We start with a nanobody that has no well-defined seat on its target, a DUF4325 domain-containing protein from Pasteurellaceae. Every structure and outcome here is a model's prediction, untested by experiment.

The target sequence: MNTKYINVAKDFSPKAFGRTEEHGPFNGTKFRKEFLEPIWKDYDRIEVDFSDFDASPGSTFLSGAFLMLVTKDNYSYDEVKNKLVILPKDSVFPSSVDLLLERVKPNA

The starting nanobody: QVQLQESGGGLVQAGGSLRLSCAASGRTSSIDLSGWFRQAPGKEREFVAAIILSSGSTNYADSVKGRFTISRDNAKNTVYLQMNSLKPEDTAVYYCAAIRLSLSDDMTPYWGQGTQVTVSS

Co-folded model of the target and the binder:
């Protein structure tokens, strides 16, 4: 299993916020395009860790980063759901990403 | 615009059980996730459990898996935390949280006032 680990606060920005450039420079779309899309086919498992924030990124960041893998990049729901691992497991982030992805679940 | 009221805390001996309740009022239809967090003296608030209100899907901190169960009653706008096999390290103020996930804007969680759980050895 080929695994990539990314810490959003340390590797991208401790000020990650928003979905697009209109919200700020360290938005979810930028994270997706710079950190996920270039490596997507190279790894079987991508761990994305939301530790180390004073103010955690909200649902608009998660939408730009993860939901748009399905809606904009045309990866399948099953592939995205199975490849992404949201950390810390002891947080609301895994459930938050699962809820967002349910919007594009097949047969919904 | 959402108010949360916890109940069910108290003093219990190790190995015992408690059931916490979190009743929501106000604009409850906007809540997507509900959950429980806890804060022991001198520690940061930590995640305990969450439930997706529409599907009932749950998520737990590793330290409570197999001992705690989160559940909901959507008709009563109430979320529960059944705590079994309690340990002294579970001693904390337990906070209910309600979380709205939106594609168009971010919102901070709504928090309850907290209920004290004390587990004596």
């Amino acid at each position: 299993m080929n695994t990539k680990y990314i810490n959003v606060a340390k590797d991208f920005s401790p000020k990650a916020f928003g979905r697009t450039e209109e919200h700020g420079p360290f938005n979810g779309t930028k994270f997706r395009k710079e950190f996920l899309e270039p490596i997507w086919k190279d790894y079987d498992r991508i761990e994305v860790d939301f530790s180390d924030f004073d103010a955690s990124p909200g649902s608009t960041f998660l939408s730009g980063a993860f939901l748009m893998l399905v809606t904009k990049d045309n990866y399948s729901y099953d592939e995205v759901k199975n490849k992404l691992v949201i950390l810390p497991k002891d947080s609301v982030f895994p459930s938050s990403v699962d809820l967002l992805l349910e919007r594009v679940k097949p047969n919904a | 615009q959402v108010q949360l009221q916890e109940s069910g805390g108290g003093l219990v001996q190790a190995g015992g059980s408690l059931r916490l309740s979190c009743a929501a009022s106000g604009r409850t239809s906007s809540i997507d996730l509900s959950g429980w967090f806890r804060q022991a003296p001198g520690k940061e608030r930590e995640f305990v459990a969450a439930i997706i209100l529409s599907s009932g899907s749950t998520n737990y901190a590793d330290s409570v898996k197999g001992r705690f169960t989160i559940s909901r009653d959507n008709a009563k706008n109430t979320v529960y935390l059944q705590m079994n096999s309690l340990k002294p390290e579970d001693t904390a103020v337990y906070y209910c949280a309600a979380i709205r996930l939106s594609l168009s804007d971010d919102m901070t969680p709504y928090w309850g006032q907290g209920t004290q759980v004390t587990v004596s050895s």

Numbering runs sequentially along each chain, not by an antibody scheme. Substitutions are always in the binder, and each design is built on the running best.

The first design is L33F/D106Q, in CDR1 and CDR3, where the old residues have no contacts we can trust. It scores below the starting nanobody. The model cannot place it either, so there is no structural explanation.

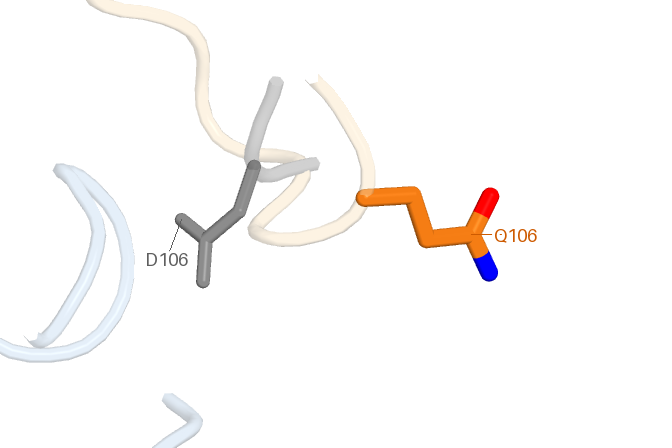
D106Q, with the old binder overlaid on the new pose; old side chains are gray, new ones orange and target residues blue, though none is near enough to draw here. Each close-up shows one of several predicted models, with close polar atoms joined by dashes; only those that persist from model to model count as bonds in the text.

Next, S54R/G56R/D106E changes two CDR2 residues and one in CDR3, none with known partners. The prediction is essentially unchanged, so we keep the start. E106 lies against target G58 and hydrogen-bonds to target T60, while neither arginine finds a lasting contact.

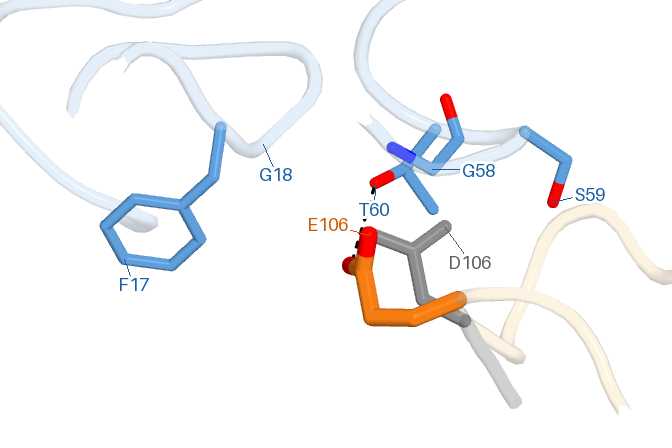
D106E beside target F17, G58 and T60.

S104D/D106F alters two CDR3 residues, again with no established contacts. This design is predicted to bind more tightly and becomes the running best. D104 makes backbone hydrogen bonds with target S59, and F106 rests against target F17, A55 and S56. The ring may help anchor the loop by covering nonpolar surface, though either substitution could be responsible.

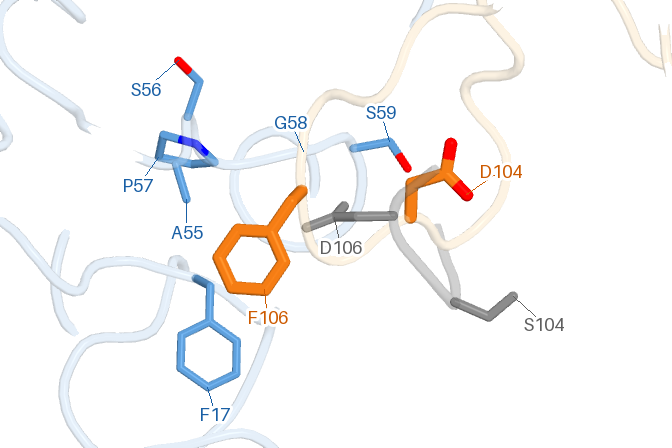
S104D/D106F with target F17, A55, S56 and S59.

Now take D105F/M107L. D105 touches target F17 and hydrogen-bonds to target T60, while M107 lies on target S56, V92 and F93. The result scores far above the running best, and we carry both forward. F105 nestles among target F17, G18, H23 and T60, and L107 meets target S56 and F93. The two positions keep their backbone bonds to target G58 and S56, respectively. A ring probably suits this partly aromatic patch better than a carboxylate, which is costly to remove from water, but the leucine may contribute too.

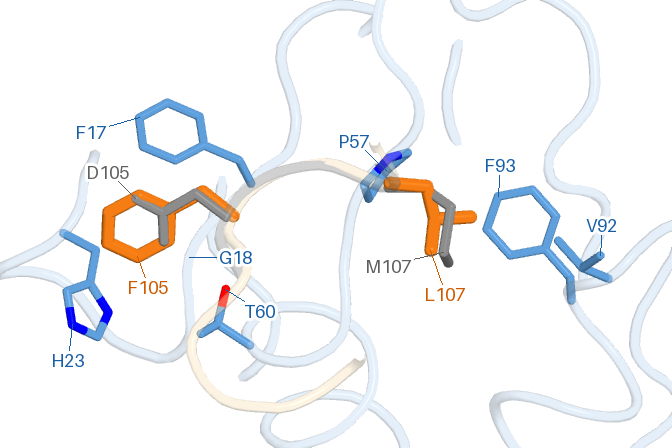
D105F/M107L among target F17, H23, T60, V92 and F93.

T28A/F106E replaces a CDR1 threonine with no regular partner and the ring touching target F17 and A55. Binding is predicted to be weaker. The pose shifts, E106 forms a salt bridge with target R19, and binder L101 leaves target S59. The new charge pair apparently cannot make up for the lost packing.

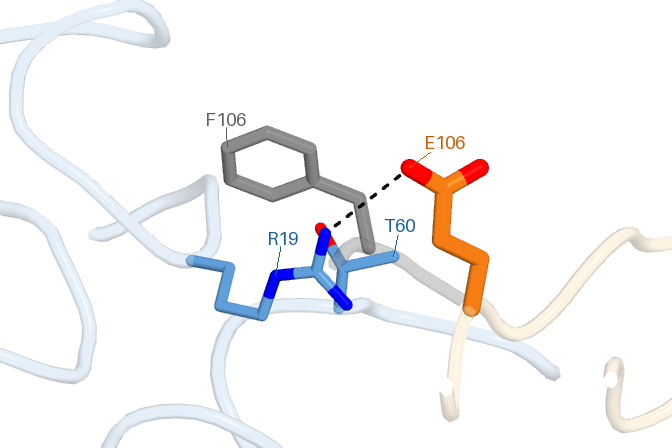
F106E near target R19 and T60.

In A50G/L101D, the old alanine only grazes target S95, whereas the leucine contacts target S59, S96 and L99. The pair is predicted to be severely damaging, and no reliable placement remains. Putting a charge against a target leucine is a plausible cause, though glycine could also loosen CDR2.

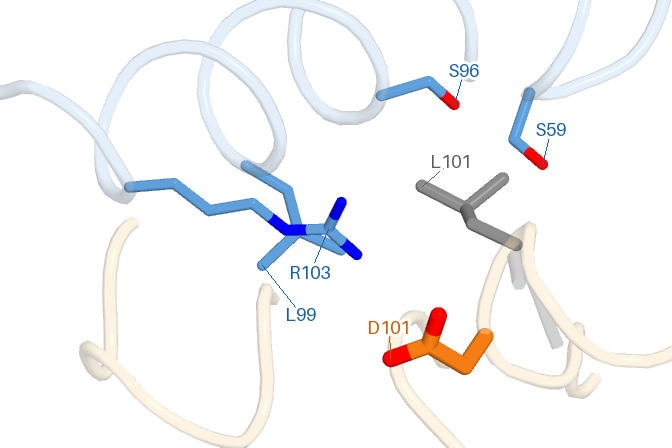
L101D, overlaid on the earlier pose, with target S59, S96 and L99.

Consider I52T/D104R/F105Y. I52 leans on target D98 and L99, D104 bonds through its backbone to target S59 and T60, and F105 occupies the patch around target F17. This design scores far below the running best, with no dependable contacts to read. Threonine offers less nonpolar surface, arginine reverses a charge and tyrosine adds a hydroxyl; any of these might matter.

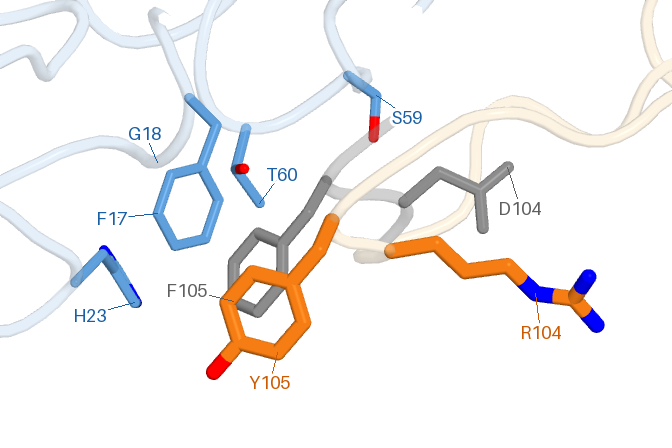
D104R/F105Y with target F17, H23, S59 and T60.

I52R/D104N/F105Y changes the same residues, with the same original partners. By the model, it is much less likely to bind, and its position is unresolved. Tyrosine is common to both designs, so its hydroxyl may fit poorly, but both also remove I52 and D104.

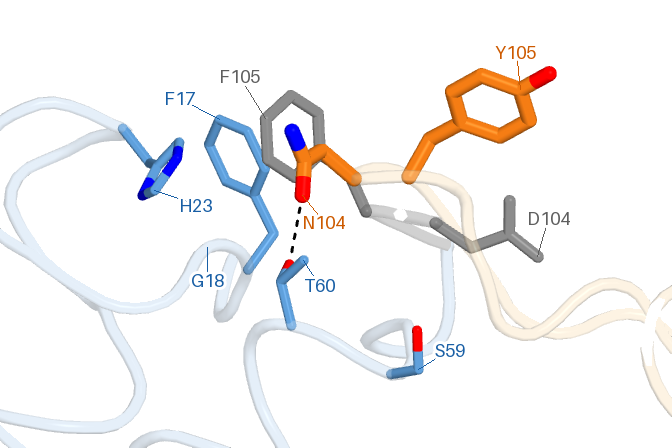
D104N/F105Y with target F17, H23, S59 and T60.

S55Y/D104R/F105K pairs changes at those two CDR3 positions with replacement of a serine that hydrogen-bonds to target E102. Predicted binding is far weaker, and the complex has no clear arrangement. Losing the ring at 105 while adding two positive charges could unseat CDR3, though S55Y may share the blame.

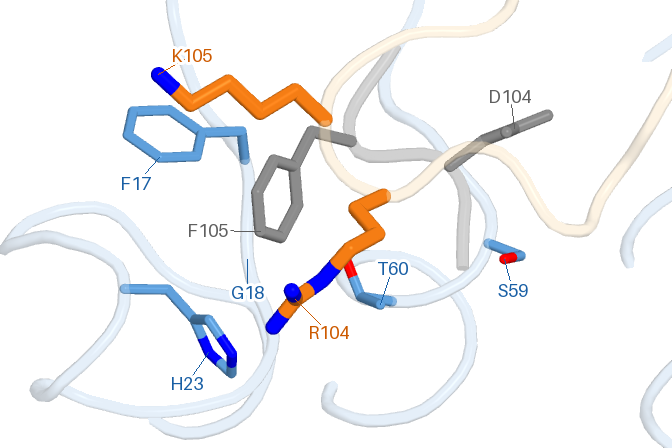
D104R/F105K with target F17, H23, S59 and T60.

With F106E/P109M, we exchange the ring on target F17 and A55, and a proline that makes no consistent contact. The design scores below the running best. In a shifted pose, E106 touches target T60 and M109 reaches target P57, while binder I99 loses target V92. The missing ring is again a reasonable suspect.

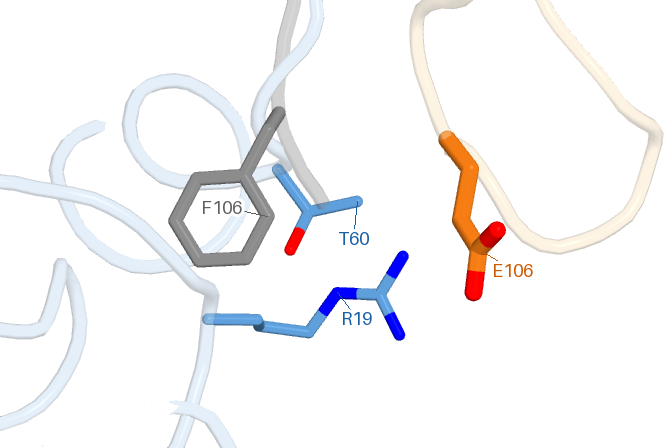
F106E alongside target R19 and T60.

I52M/L101Y changes two aliphatic side chains that both touch target L99. The model finds binding much less likely and cannot settle on a pose. Both replacements retain hydrophobic character, which suggests that size and shape matter at one or both sites.

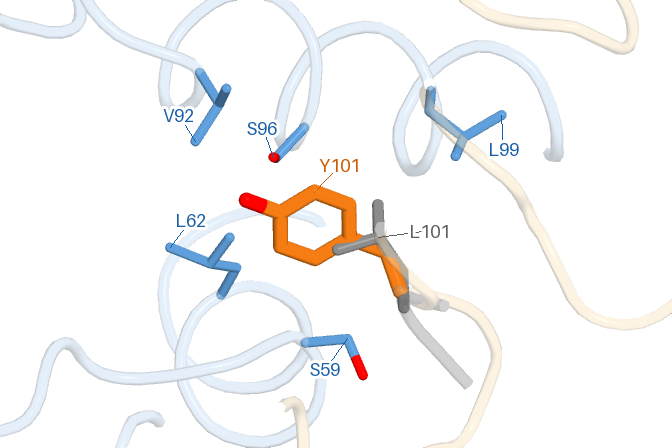
L101Y, overlaid on the earlier pose, with target S59, S96 and L99.

S54R/S57K/T58I lies wholly in CDR2. S54 brushes target L99 and E102, S57 just reaches target E102, and T58 has no stable partner. The combination is predicted to be advantageous and becomes the running best. K57 forms a salt bridge with target D98, despite the like charge of target K81 nearby, and binder N59 gains a hydrogen bond to target S95. R54 and I58 make no persistent contact, so the salt bridge is the likeliest explanation, although it is not tested alone.

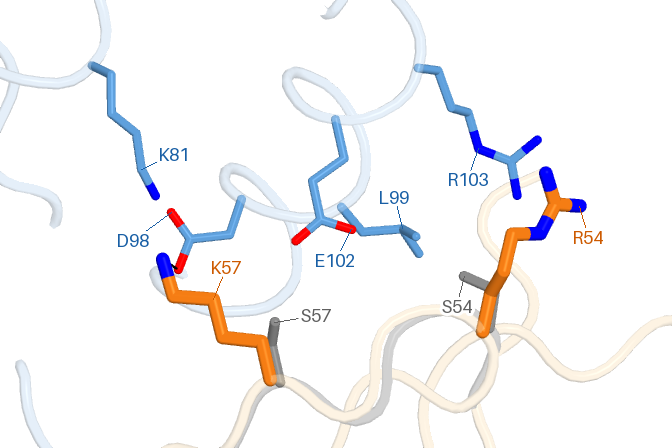
S54R/S57K with target K81, D98, L99 and E102.

On this background we repeat F106E/P109M, with F106 still on target F17 and A55 and P109 still unengaged. It is predicted to bind more weakly. The binder moves, putting E106 against target T60 and M109 faintly against target V92. Binder D104 gains a salt bridge with target R19, but binder I99, S102 and L103 lose contacts. Every F106E design shifts, which suggests that the ring holds the loop in register.

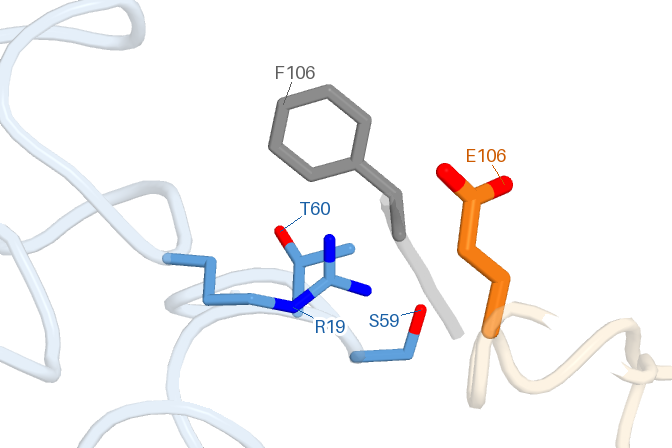
F106E with target R19, S59 and T60.

Next comes I52L/L101S. Here I52 contacts target D98, L99 and E102, and L101 contacts target L99 and L100. The design scores far below the running best. L52 keeps its position's partners and adds target S95, whereas S101 hydrogen-bonds to target R103 in an altered pose. That points to lost nonpolar packing at 101 as the more likely cause.

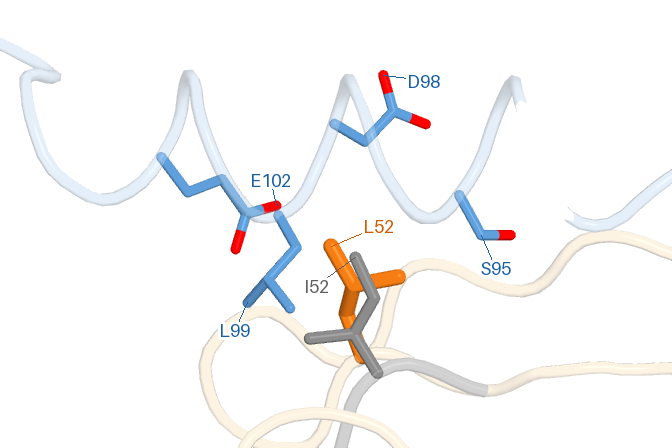
I52L against target S95, D98, L99 and E102.

S102T/F105D/F106E replaces a serine with a backbone hydrogen bond to target S59, plus both rings that meet target F17. It is predicted to be damaging. The binder repositions, with T102 hydrogen-bonded and D105 salt-bridged to target R103, and E106 skimming target T60. Binder D104 loses its backbone pairing with target S59. These polar contacts seem a poor exchange for the aromatic ones.

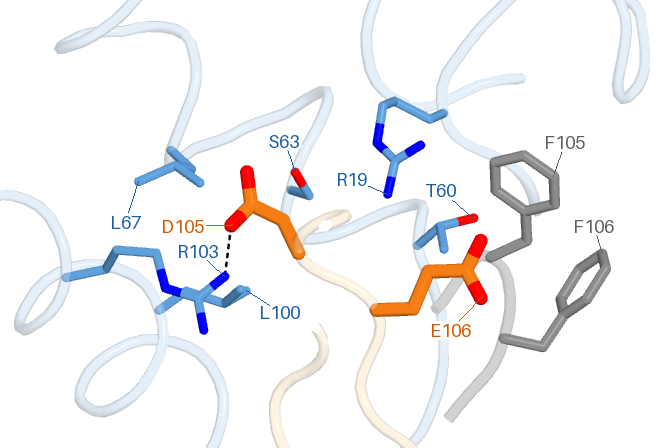
F105D/F106E with target T60, S63, L100 and R103.

In L33P/N59D, both old residues meet target S95, the leucine by packing and the asparagine by a hydrogen bond. The design is predicted to bind far more weakly, and no convincing complex emerges. Proline may distort CDR1, or aspartate may be unwelcome near target D98; we cannot tell which.

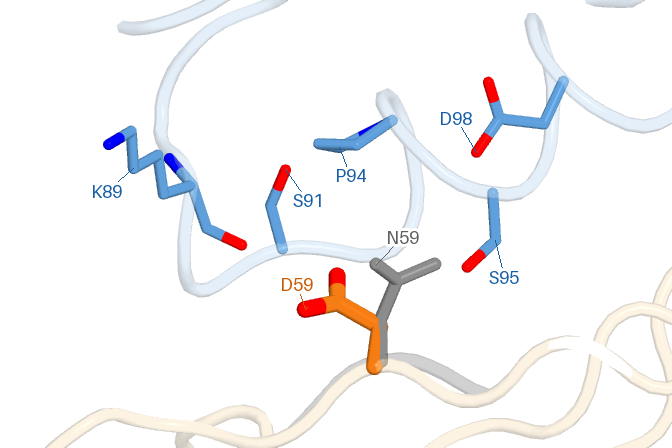
N59D, overlaid on the earlier pose, with target K89, S95 and D98.

The best design overall therefore carries S54R/S57K/T58I/S104D/D105F/D106F/M107L. It scores far above the start, although the model is only moderately confident of its interface.

Its sequence: QVQLQESGGGLVQAGGSLRLSCAASGRTSSIDLSGWFRQAPGKEREFVAAIILRSGKINYADSVKGRFTISRDNAKNTVYLQMNSLKPEDTAVYYCAAIRLSLDFFLTPYWGQGTQVTVSS

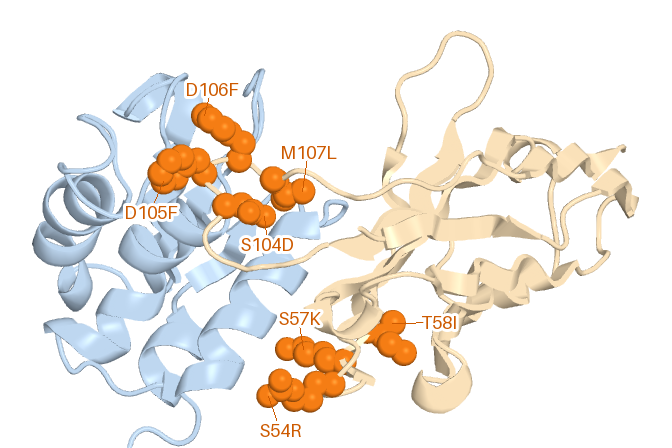
The whole final complex, with the target pale blue, the binder pale orange and side chains that differ from the start as orange spheres.

So what does this target want? The predictions favor a CDR3 whose backbone at 104, 105 and 107 pairs with the target stretch from S56 to T60. They favor phenylalanines at 105 and 106 around target F17, flanked by aspartate at 104 and leucine at 107, though these preferences come from combined substitutions.

Along the target helix bearing L99, they favor aliphatic side chains at binder 52 and 101, with polar partners nearby: S55 for target E102, K57 for target D98, and N59, alongside L33, for target S95. Binder framework residues F37 and F47, never varied here, cover target V92.

The predictions argue against trading either CDR3 phenylalanine for a charge, putting a polar or bulky residue at 101, or combining proline at 33 with aspartate at 59. In these models, a new salt bridge does not repay the loss of the packing that appears to hold CDR3 in place.